# Remodelling an antibody against a sesame cytochrome

The surface that this antibody Fv covered on its target, a cytochrome from Sesamum, was built mainly from short helices and the loops joining them. It mixed hydrophobic side chains with exposed backbone and scattered charges. None of these binders was made or assayed, so every structure and outcome is a computed prediction.

Target sequence: MGAESKVFTHSQVSAHNTSEDCWVIINAKVYNVTNYLNDHPGGDEVLLAAAGKDASEEFEDVGHGSAARLMLDEFYVGEIDPSIKLAMKIGDTTLGPIKERKVEVDK

Starting design: VH: QVQLQQSGAELARPGASVKLSCKASGYTSTRFIDSWVKQRTGQGLEWIGENDVNRNEDYHNEKFRGKATLTADKSSSTAYVQLSSLTSEDSAVYFCARFEKSETPTYWGQGTLVTVSA VL: DVLMTQTPLSLPVSLGDQASISCRSSQSLVDFFGGLFIEWYLQKPGQSPKLLIYKAGKRDSGVPDRFSGSGSGTDFTLKISRVEAEDLGVYYCFQNLTVPQTFGGGTKLEIK

Modelled complex:
Amino acid sequence: MGAESKVFTHSQVSAHNTSEDCWVIINAKVYNVTNYLNDHPGGDEVLLAAAGKDASEEFEDVGHGSAARLMLDEFYVGEIDPSIKLAMKIGDTTLGPIKERKVEVDK
Amino acid sequence: QVQLQQSGAELARPGASVKLSCKASGYTSTRFIDSWVKQRTGQGLEWIGENDVNRNEDYHNEKFRGKATLTADKSSSTAYVQLSSLTSEDSAVYFCARFEKSETPTYWGQGTLVTVSA
Amino acid sequence: DVLMTQTPLSLPVSLGDQASISCRSSQSLVDFFGGLFIEWYLQKPGQSPKLLIYKAGKRDSGVPDRFSGSGSGTDFTLKISRVEAEDLGVYYCFQNLTVPQTFGGGTKLEIK
């Protein structure tokens, strides 16, 4: 795995749409969640319905905190095409936990 | 092994502010979440908020909006919580905790007692 | 906010007894990917909480195998097969799935 992110098209991601090979797109990033699915059977129907697709809205609707996002980062494999990423950002009115700026520490 | 060392006990008057610290030492991942938890004497645990250092994002319990401000100093591996406009309801032990990866243990500081009295 | 309801609030036992503590959440603790985001802590008097169980059923390193966790969805249980003196204290369940993260009210395990 190189230091720079790999870029995928939507059609490349959509090919990974089975329980044995499951990728999802969340906030323009691509994740291979196959091994996560195998270890966590309680949510497999929802995840399989999102396999090969953009699941950003569904992911944010849960209201995930930092622990779930840190865990998701372990499955990162790359980015969606920057032109598609820009288009998604322009139309994005998603709900989710309110993010706050990092507060600088003064001494 | 990661160790979390918290600052010493605080005695404060109503209306004042205090800033508590939590210094991490030992092996430290670059991907971690620091959390703060409040416990009043004889009471349960309340989550105040957390800082995701890797994503540079904070999440807060709305109950503590305006009361607790989380900050960090990466160069010293120290997290802070500032408690403002203190009242007797803020008298408690304040714990810091660090969560690193899903399969790594959560580390806890020893707690800092804050006492607010006239 | 996710409400975490623990029962019982107090659990008097004799050493060597089995103990069982229930935690119910007001909504599912299953994340988008099927993971369970519930933990169990023991807090002894004057100490910080100590993690016992994470992801509903996984024991933290060094936790004796007399501790076990189970459950799914919104209904979770911590069991202690043979209570020892070092197990006395207050047990908390904790969800870290969604903001704000929340603790249960606690269950005090104490000698009859």

Binder residues are marked VH or VL, and all others belong to the target. Numbering runs sequentially along each chain, without an antibody numbering scheme.

## Trial 1: VH Glu50 to Leu and VH Glu57 to Gln

In CDR-H2, VH Glu50 hydrogen-bonded to both the side chain and backbone of Ser66, while VH Glu57 grazed Lys99 and Glu100. After both substitutions, predicted affinity was far lower. The variant could not be placed reliably on the target, and the paired change left the cause open.

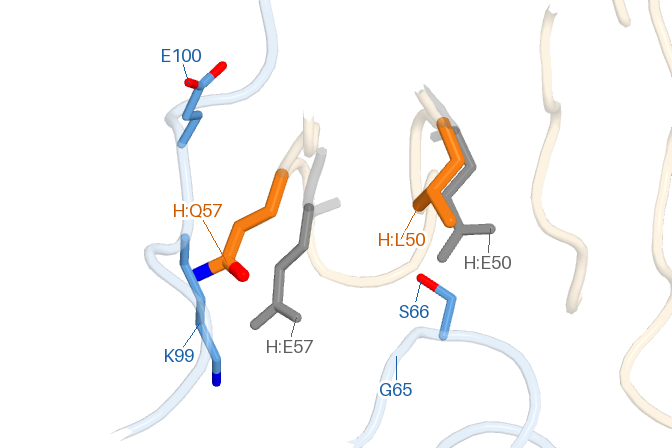
VH Glu50 to Leu and Glu57 to Gln, overlaid on the earlier pose near Ser66, Lys99 and Glu100, with old side chains gray, new ones orange and target residues blue. Here and below, any dashes link polar atoms that lie close in one sampled model; the text counts only contacts that most of the models share.

## Trial 2: VH Glu50 to Leu

This trial changed only the partner of Ser66. Leucine, when placed in the starting design, shifted predicted binding sharply for the worse. Again no dependable pose emerged, so this substitution sufficed to do the damage. Leucine cannot accept hydrogen bonds, which suggested that Ser66 needed a polar partner here.

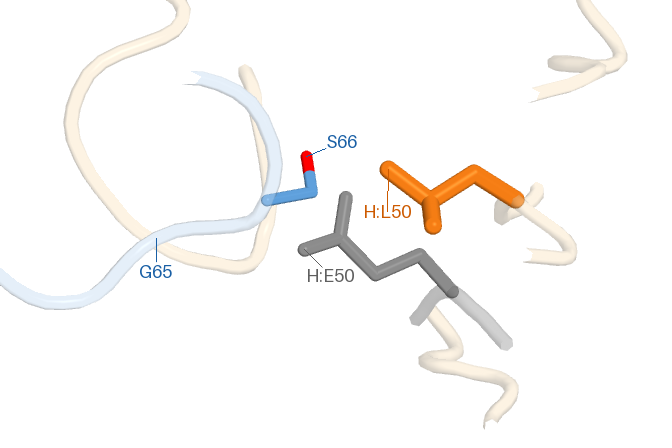
VH Glu50 to Leu beside Gly65 and Ser66.

## Trial 3: VH Phe99 to His

VH Phe99, in CDR-H3, rested against Ala67 and Leu70. Once it became histidine, the modelled interaction was undermined. The pose was uncertain, but a smaller, more polar ring probably suited this hydrophobic helix face less well. The starting design remained the best so far.

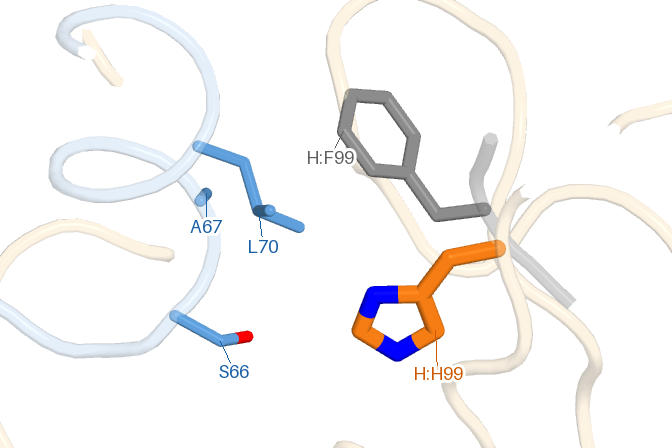
VH Phe99 to His near Ser66, Ala67 and Leu70.

## Trial 4: VL Gly34 to Val and VL Phe37 to Leu

In CDR-L1, VL Gly34 only brushed Tyr36 and the His40 loop, while VL Phe37 lay against Ala67, Ala68 and Met71. The takeaway for this pair was that predicted binding improved, and both substitutions were carried forward.

The pose shifted. VL Leu37 kept the old ring's partners, and VL Val34 packed against Ala68, Met71 and Leu72 while its backbone hydrogen-bonded to Tyr36. Added hydrophobic coverage may have helped, though neither substitution was tried alone.

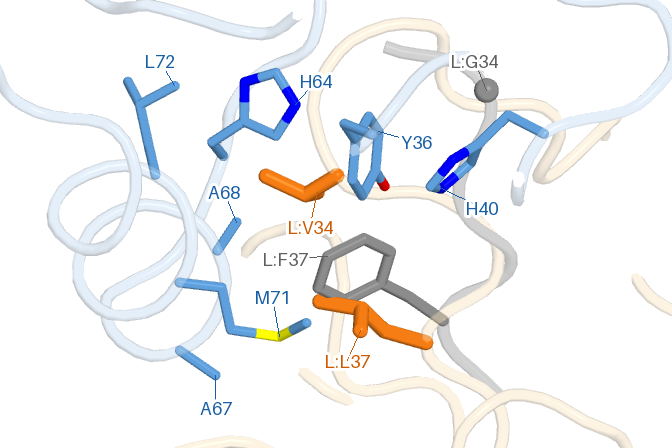
VL Gly34 to Val and Phe37 to Leu, with the designs superimposed near Tyr36, Ala68, Met71 and Leu72.

## Trial 5: VH Arg31 to Lys and VL Val99 to Lys

VH Arg31, in CDR-H1, by now formed a salt bridge with Asp73 besides touching Leu70. VL Val99, in CDR-L3, shared a backbone hydrogen bond with Gly63. After both became lysine, computed affinity fell steeply, and no reliable pose was found. Either the loss of arginine's reach or a new charge beside the Gly63 loop could have been responsible.

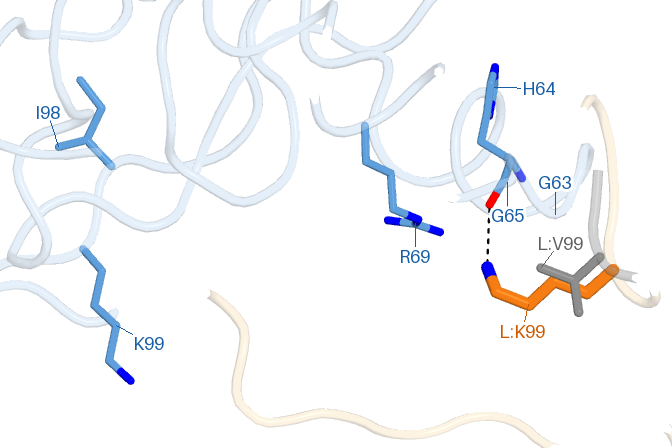
VL Val99 to Lys near Gly63, His64, Gly65 and Arg69.

## Trial 6: VH Ser102 to Asn and VL Phe32 to Ile

VH Ser102 touched Met71, and VL Phe32 sat against Gly43 and Val46. These substitutions, when placed in the best design so far, left predicted binding about where it was and were not kept. VH Asn102 made no lasting contact, while VL Ile32 reached Val46 and Leu47. A branched hydrophobic side chain could apparently stand in for this ring.

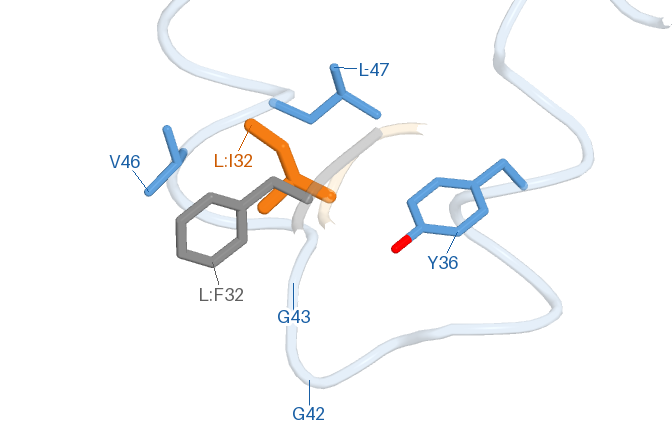
VL Phe32 to Ile beside Gly43, Val46 and Leu47.

## Trial 7: VL Val99 to Glu

VL Val99 held Gly63 through its backbone. Once glutamate replaced it, the predicted interaction was badly weakened. VL Glu99 gained hydrogen bonds to Ser66, but the Gly63 bond disappeared, as did the one between VH Tyr59 and Arg69. Placing another carboxylate at a serine already served by VH Glu50 may have cost more than the new bonds repaid.

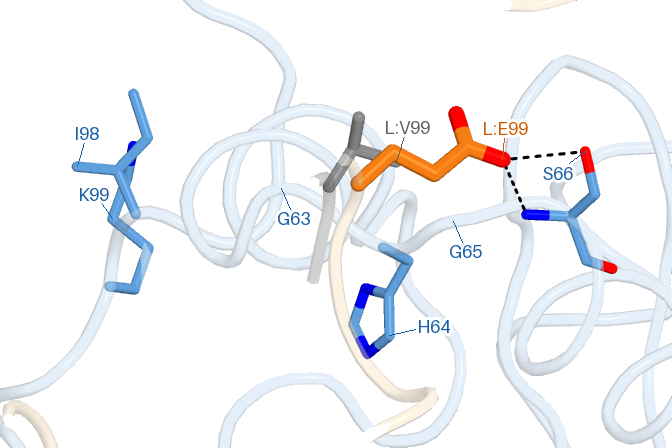
VL Val99 to Glu near Gly63, Gly65 and Ser66.

## Trial 8: VL Phe32 to Tyr and VL Phe33 to Tyr

VL Phe32 touched Gly43 and Val46, while VL Phe33 occupied a pocket lined by Ile26, Leu47, Ala55, Glu58, Phe59 and His64. With two tyrosines, computed binding held roughly steady, so the phenylalanines stayed. VL Tyr32 retained Val46, and VL Tyr33 retained the pocket's hydrophobic residues. Preserving the rings probably preserved the important packing.

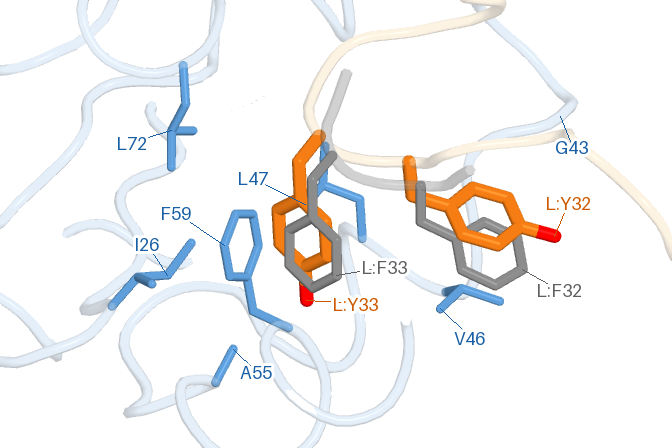
VL Phe32 and Phe33 to Tyr among Ile26, Val46, Leu47, Ala55 and Phe59.

## Trial 9: VL Val30 to Asp and VL Gly35 to Leu

VL Val30 had no stable contact, and VL Gly35 hydrogen-bonded to Tyr36 through its backbone. After these substitutions, predicted affinity was higher, and both joined the best design so far.

VL Leu35 kept that bond and added packing against Gly43, whereas VL Asp30 only skimmed Gly43 and Val46. Nearby, VL Phe32 moved onto Val62 and His64, and VL Asp31 lost its bond to His64. The gain might have reflected the added side chain, the rearranged loop, or both.

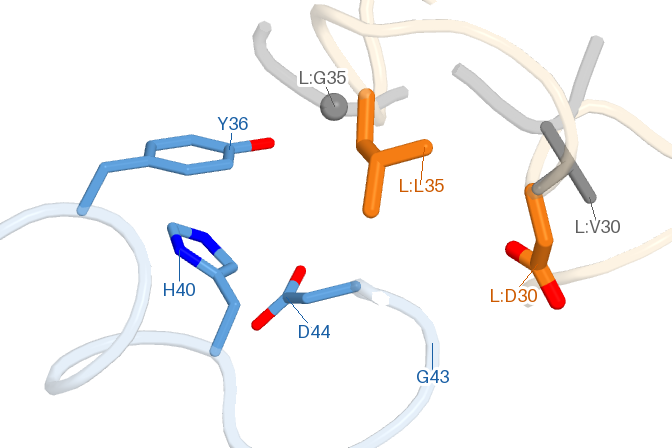
VL Gly35 to Leu and Val30 to Asp near Tyr36, His40, Gly43 and Asp44.

## Trial 10: VH Lys101 to Leu

VH Lys101, in CDR-H3, lay across Leu70 and Met71. Leucine, when placed there, shifted predicted binding favorably and was carried forward. It kept both partners and reached Glu74, although VH Phe99 lost touch with Met71. Leucine could likely cover this greasy patch without the cost of drawing a charged group away from water.

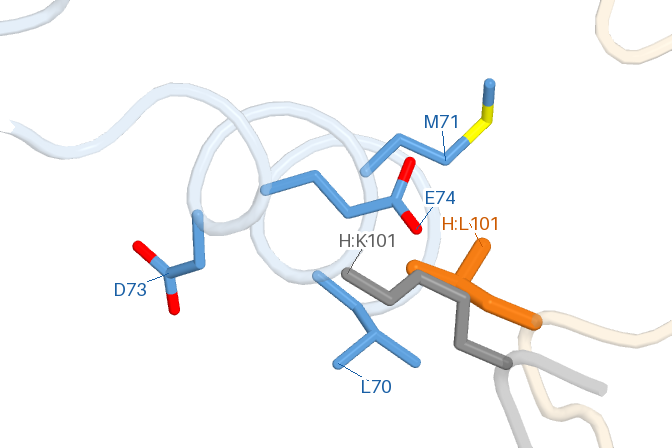
VH Lys101 to Leu beside Leu70, Met71 and Glu74.

## Trial 11: VL Thr98 to Asn

VL Thr98, in CDR-L3, hydrogen-bonded to the backbone of Val62 and Gly63. Once it became asparagine, the modelled interaction was weaker. VL Asn98 merely grazed that loop, and VL Phe32 left Val62 and His64. Polarity alone seemed insufficient, perhaps because threonine's short side chain put its hydroxyl at just the right distance.

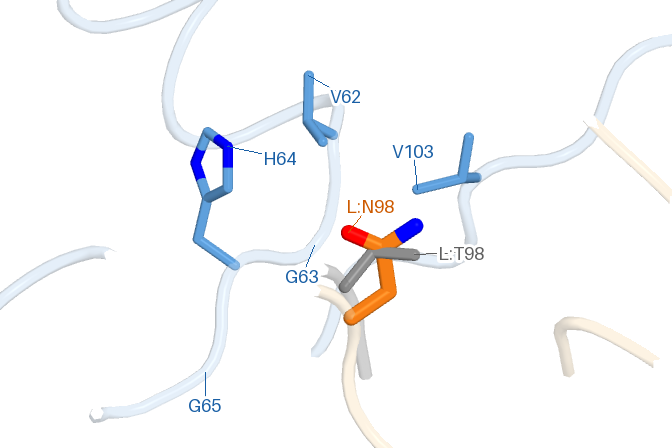
VL Thr98 to Asn along Val62, Gly63, His64 and Gly65.

## Trial 12: VL Phe33 to Gln and VL Leu97 to Tyr

VL Phe33 filled the pocket around Leu47 and Phe59, and VL Leu97 shared a backbone hydrogen bond with Gly65. The takeaway here was that predicted binding deteriorated. In a shifted pose, VL Gln33 left the pocket for Asp44, VL Phe32 took over Leu47 and Phe59, and VL Tyr97 met Val62 and His64. Polar glutamine plausibly suited the pocket poorly, but the tyrosine may also have contributed.

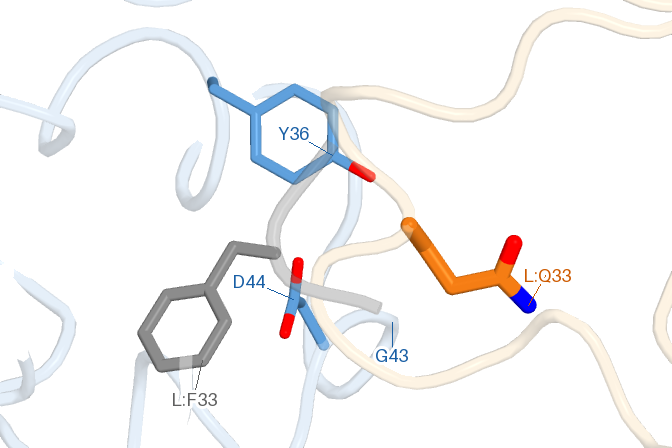
VL Phe33 to Gln, with the designs superimposed near Tyr36, Gly43 and Asp44.

## Trial 13: VH Asp52 to Glu and VL Leu36 to Asn

VH Asp52 sat against Ser66, and VL Leu36 lightly touched His40. After the two substitutions, computed affinity was lower. Neither new side chain held a contact, and VH Arg55 lost its packing against Arg69. The longer acid may have fitted poorly beside Ser66, though its effect was not isolated.

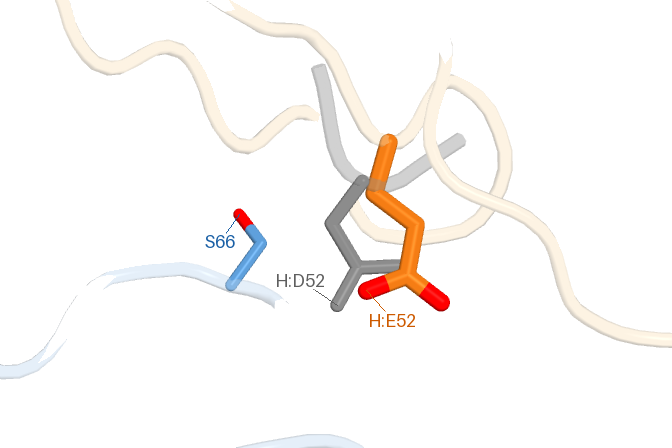
VH Asp52 to Glu beside Ser66.

## Trial 14: VH Arg55 to Asp and VL Val34 to Arg

VH Arg55 packed against Arg69 despite their like charges, and VL Val34 covered Ala68 and Met71. This pair, when placed in the best design so far, shifted predicted binding unfavorably. The pose moved, and VH Asp55 ended up near another like charge, Asp73. VL Arg34 bonded to Tyr36 and Gly43 but gave up the hydrophobic patch. Either change could have accounted for the decline.

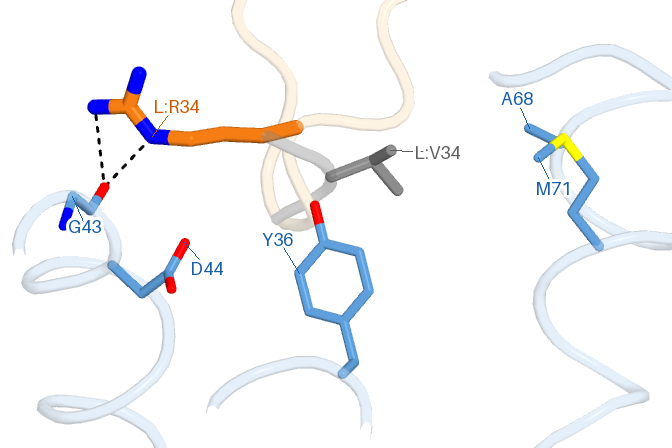
VL Val34 to Arg among Tyr36, Gly43, Ala68 and Met71.

## Trial 15: VH Arg55 to Lys

Here only the arginine beside Arg69 was replaced. Once lysine was in place, the predicted interaction was essentially preserved, and the substitution was not adopted. VH Lys55 traded Arg69 for a salt bridge with Asp73. That looked attractive, but such bridges often yield little when water competes for both charges.

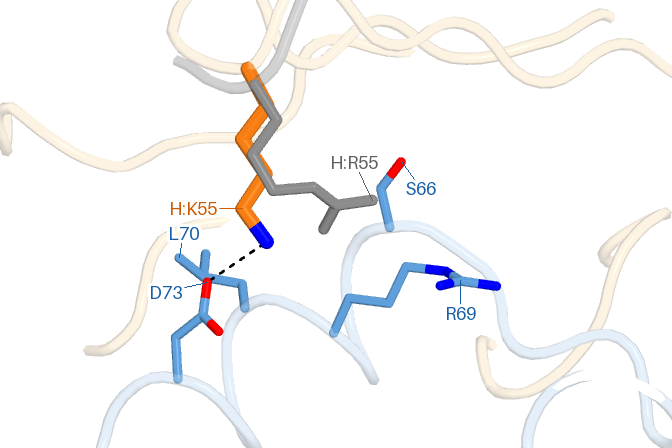
VH Arg55 to Lys near Arg69 and Asp73.

## Trial 16: VL Phe32 to Tyr and VL Phe33 to Ile

VL Phe32 rested on Val62 and His64, with VL Phe33 spanning the adjoining pocket. The takeaway for this combination was poorer predicted binding. VL Tyr32 moved to Val46 and Glu58, while VL Ile33 touched only Ile26 and Leu47. Since the double tyrosine had been tolerated, losing the ring at VL 33 was the likelier cause, although that comparison involved an earlier design.

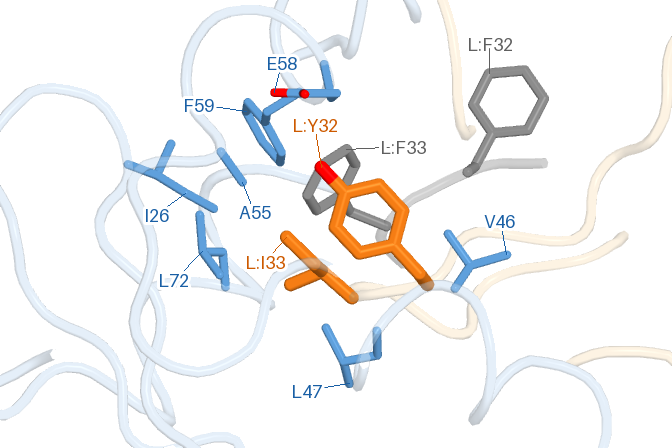
VL Phe33 to Ile and Phe32 to Tyr among Ile26, Val46, Leu47, Glu58 and Phe59.

## Trial 17: VL Asp30 to Phe and VL Gln101 to Thr

VL Asp30 brushed Val46, and VL Gln101 brushed Gly65 and Ser66. After these substitutions, predicted affinity was lower. Neither replacement engaged the target steadily, but the pose shifted and VL Phe33 lost Val46 and Ala55. The slight original contacts did not explain the decline, so the effect may have been indirect.

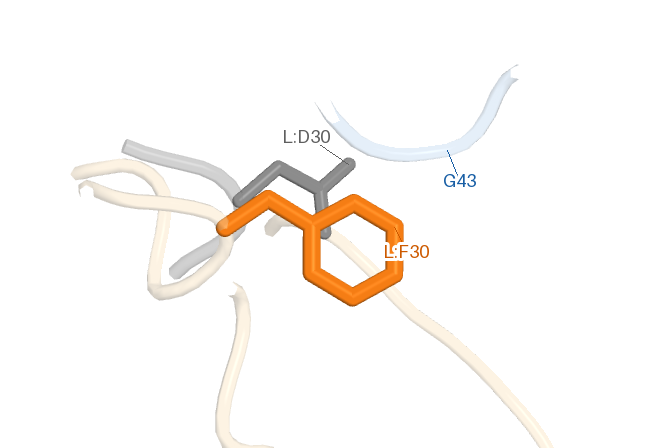
VL Asp30 to Phe, with the designs superimposed near Gly43.

## The best design and what the target wanted

The best design overall came from trial 10. It combined VH Lys101 to Leu with VL Val30 to Asp, Gly34 to Val, Gly35 to Leu and Phe37 to Leu. Its predicted binding was far better than the starting design's, and its interface was modelled with confidence.

Final design: VH: QVQLQQSGAELARPGASVKLSCKASGYTSTRFIDSWVKQRTGQGLEWIGENDVNRNEDYHNEKFRGKATLTADKSSSTAYVQLSSLTSEDSAVYFCARFELSETPTYWGQGTLVTVSA VL: DVLMTQTPLSLPVSLGDQASISCRSSQSLDDFFVLLLIEWYLQKPGQSPKLLIYKAGKRDSGVPDRFSGSGSGTDFTLKISRVEAEDLGVYYCFQNLTVPQTFGGGTKLEIK

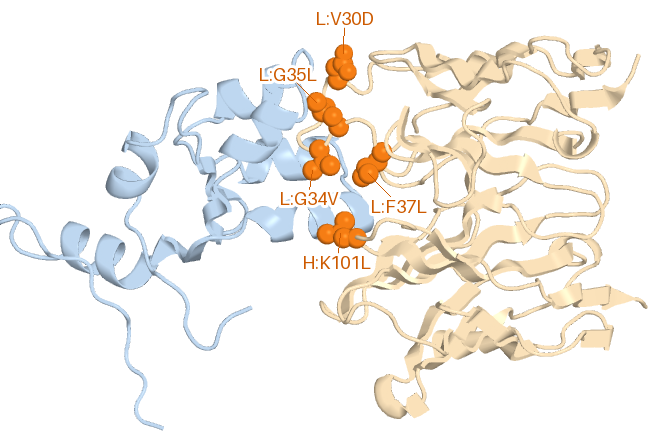
The whole final complex, with the target pale blue, the binder pale orange and side chains that differ from the start as orange spheres.

The predictions favored hydrophobic cover over Ala67, Ala68, Leu70 and Met71, supplied by VH Phe99, VH Leu101, VL Val34 and VL Leu37. They also appeared to favor an aromatic ring at VL 33 in the Leu47 and Phe59 pocket, with VL Leu35 nearby against His40 and Gly43. VL 32 seemed more forgiving.

The polar contacts called for precise partners: VH Glu50 for Ser66, and VL Thr98 with the neighboring backbone for the stretch from Val62 to Gly65. VH Arg31 paired with Asp73 and VH Tyr59 with Arg69, while VH 55 accepted arginine or lysine.

The predictions argued against leucine at VH 50, asparagine at VL 98, a charge at VL 99, and polar replacements on the hydrophobic patches. New hydrogen bonds or salt bridges that displaced existing contacts were no assurance of better predicted binding.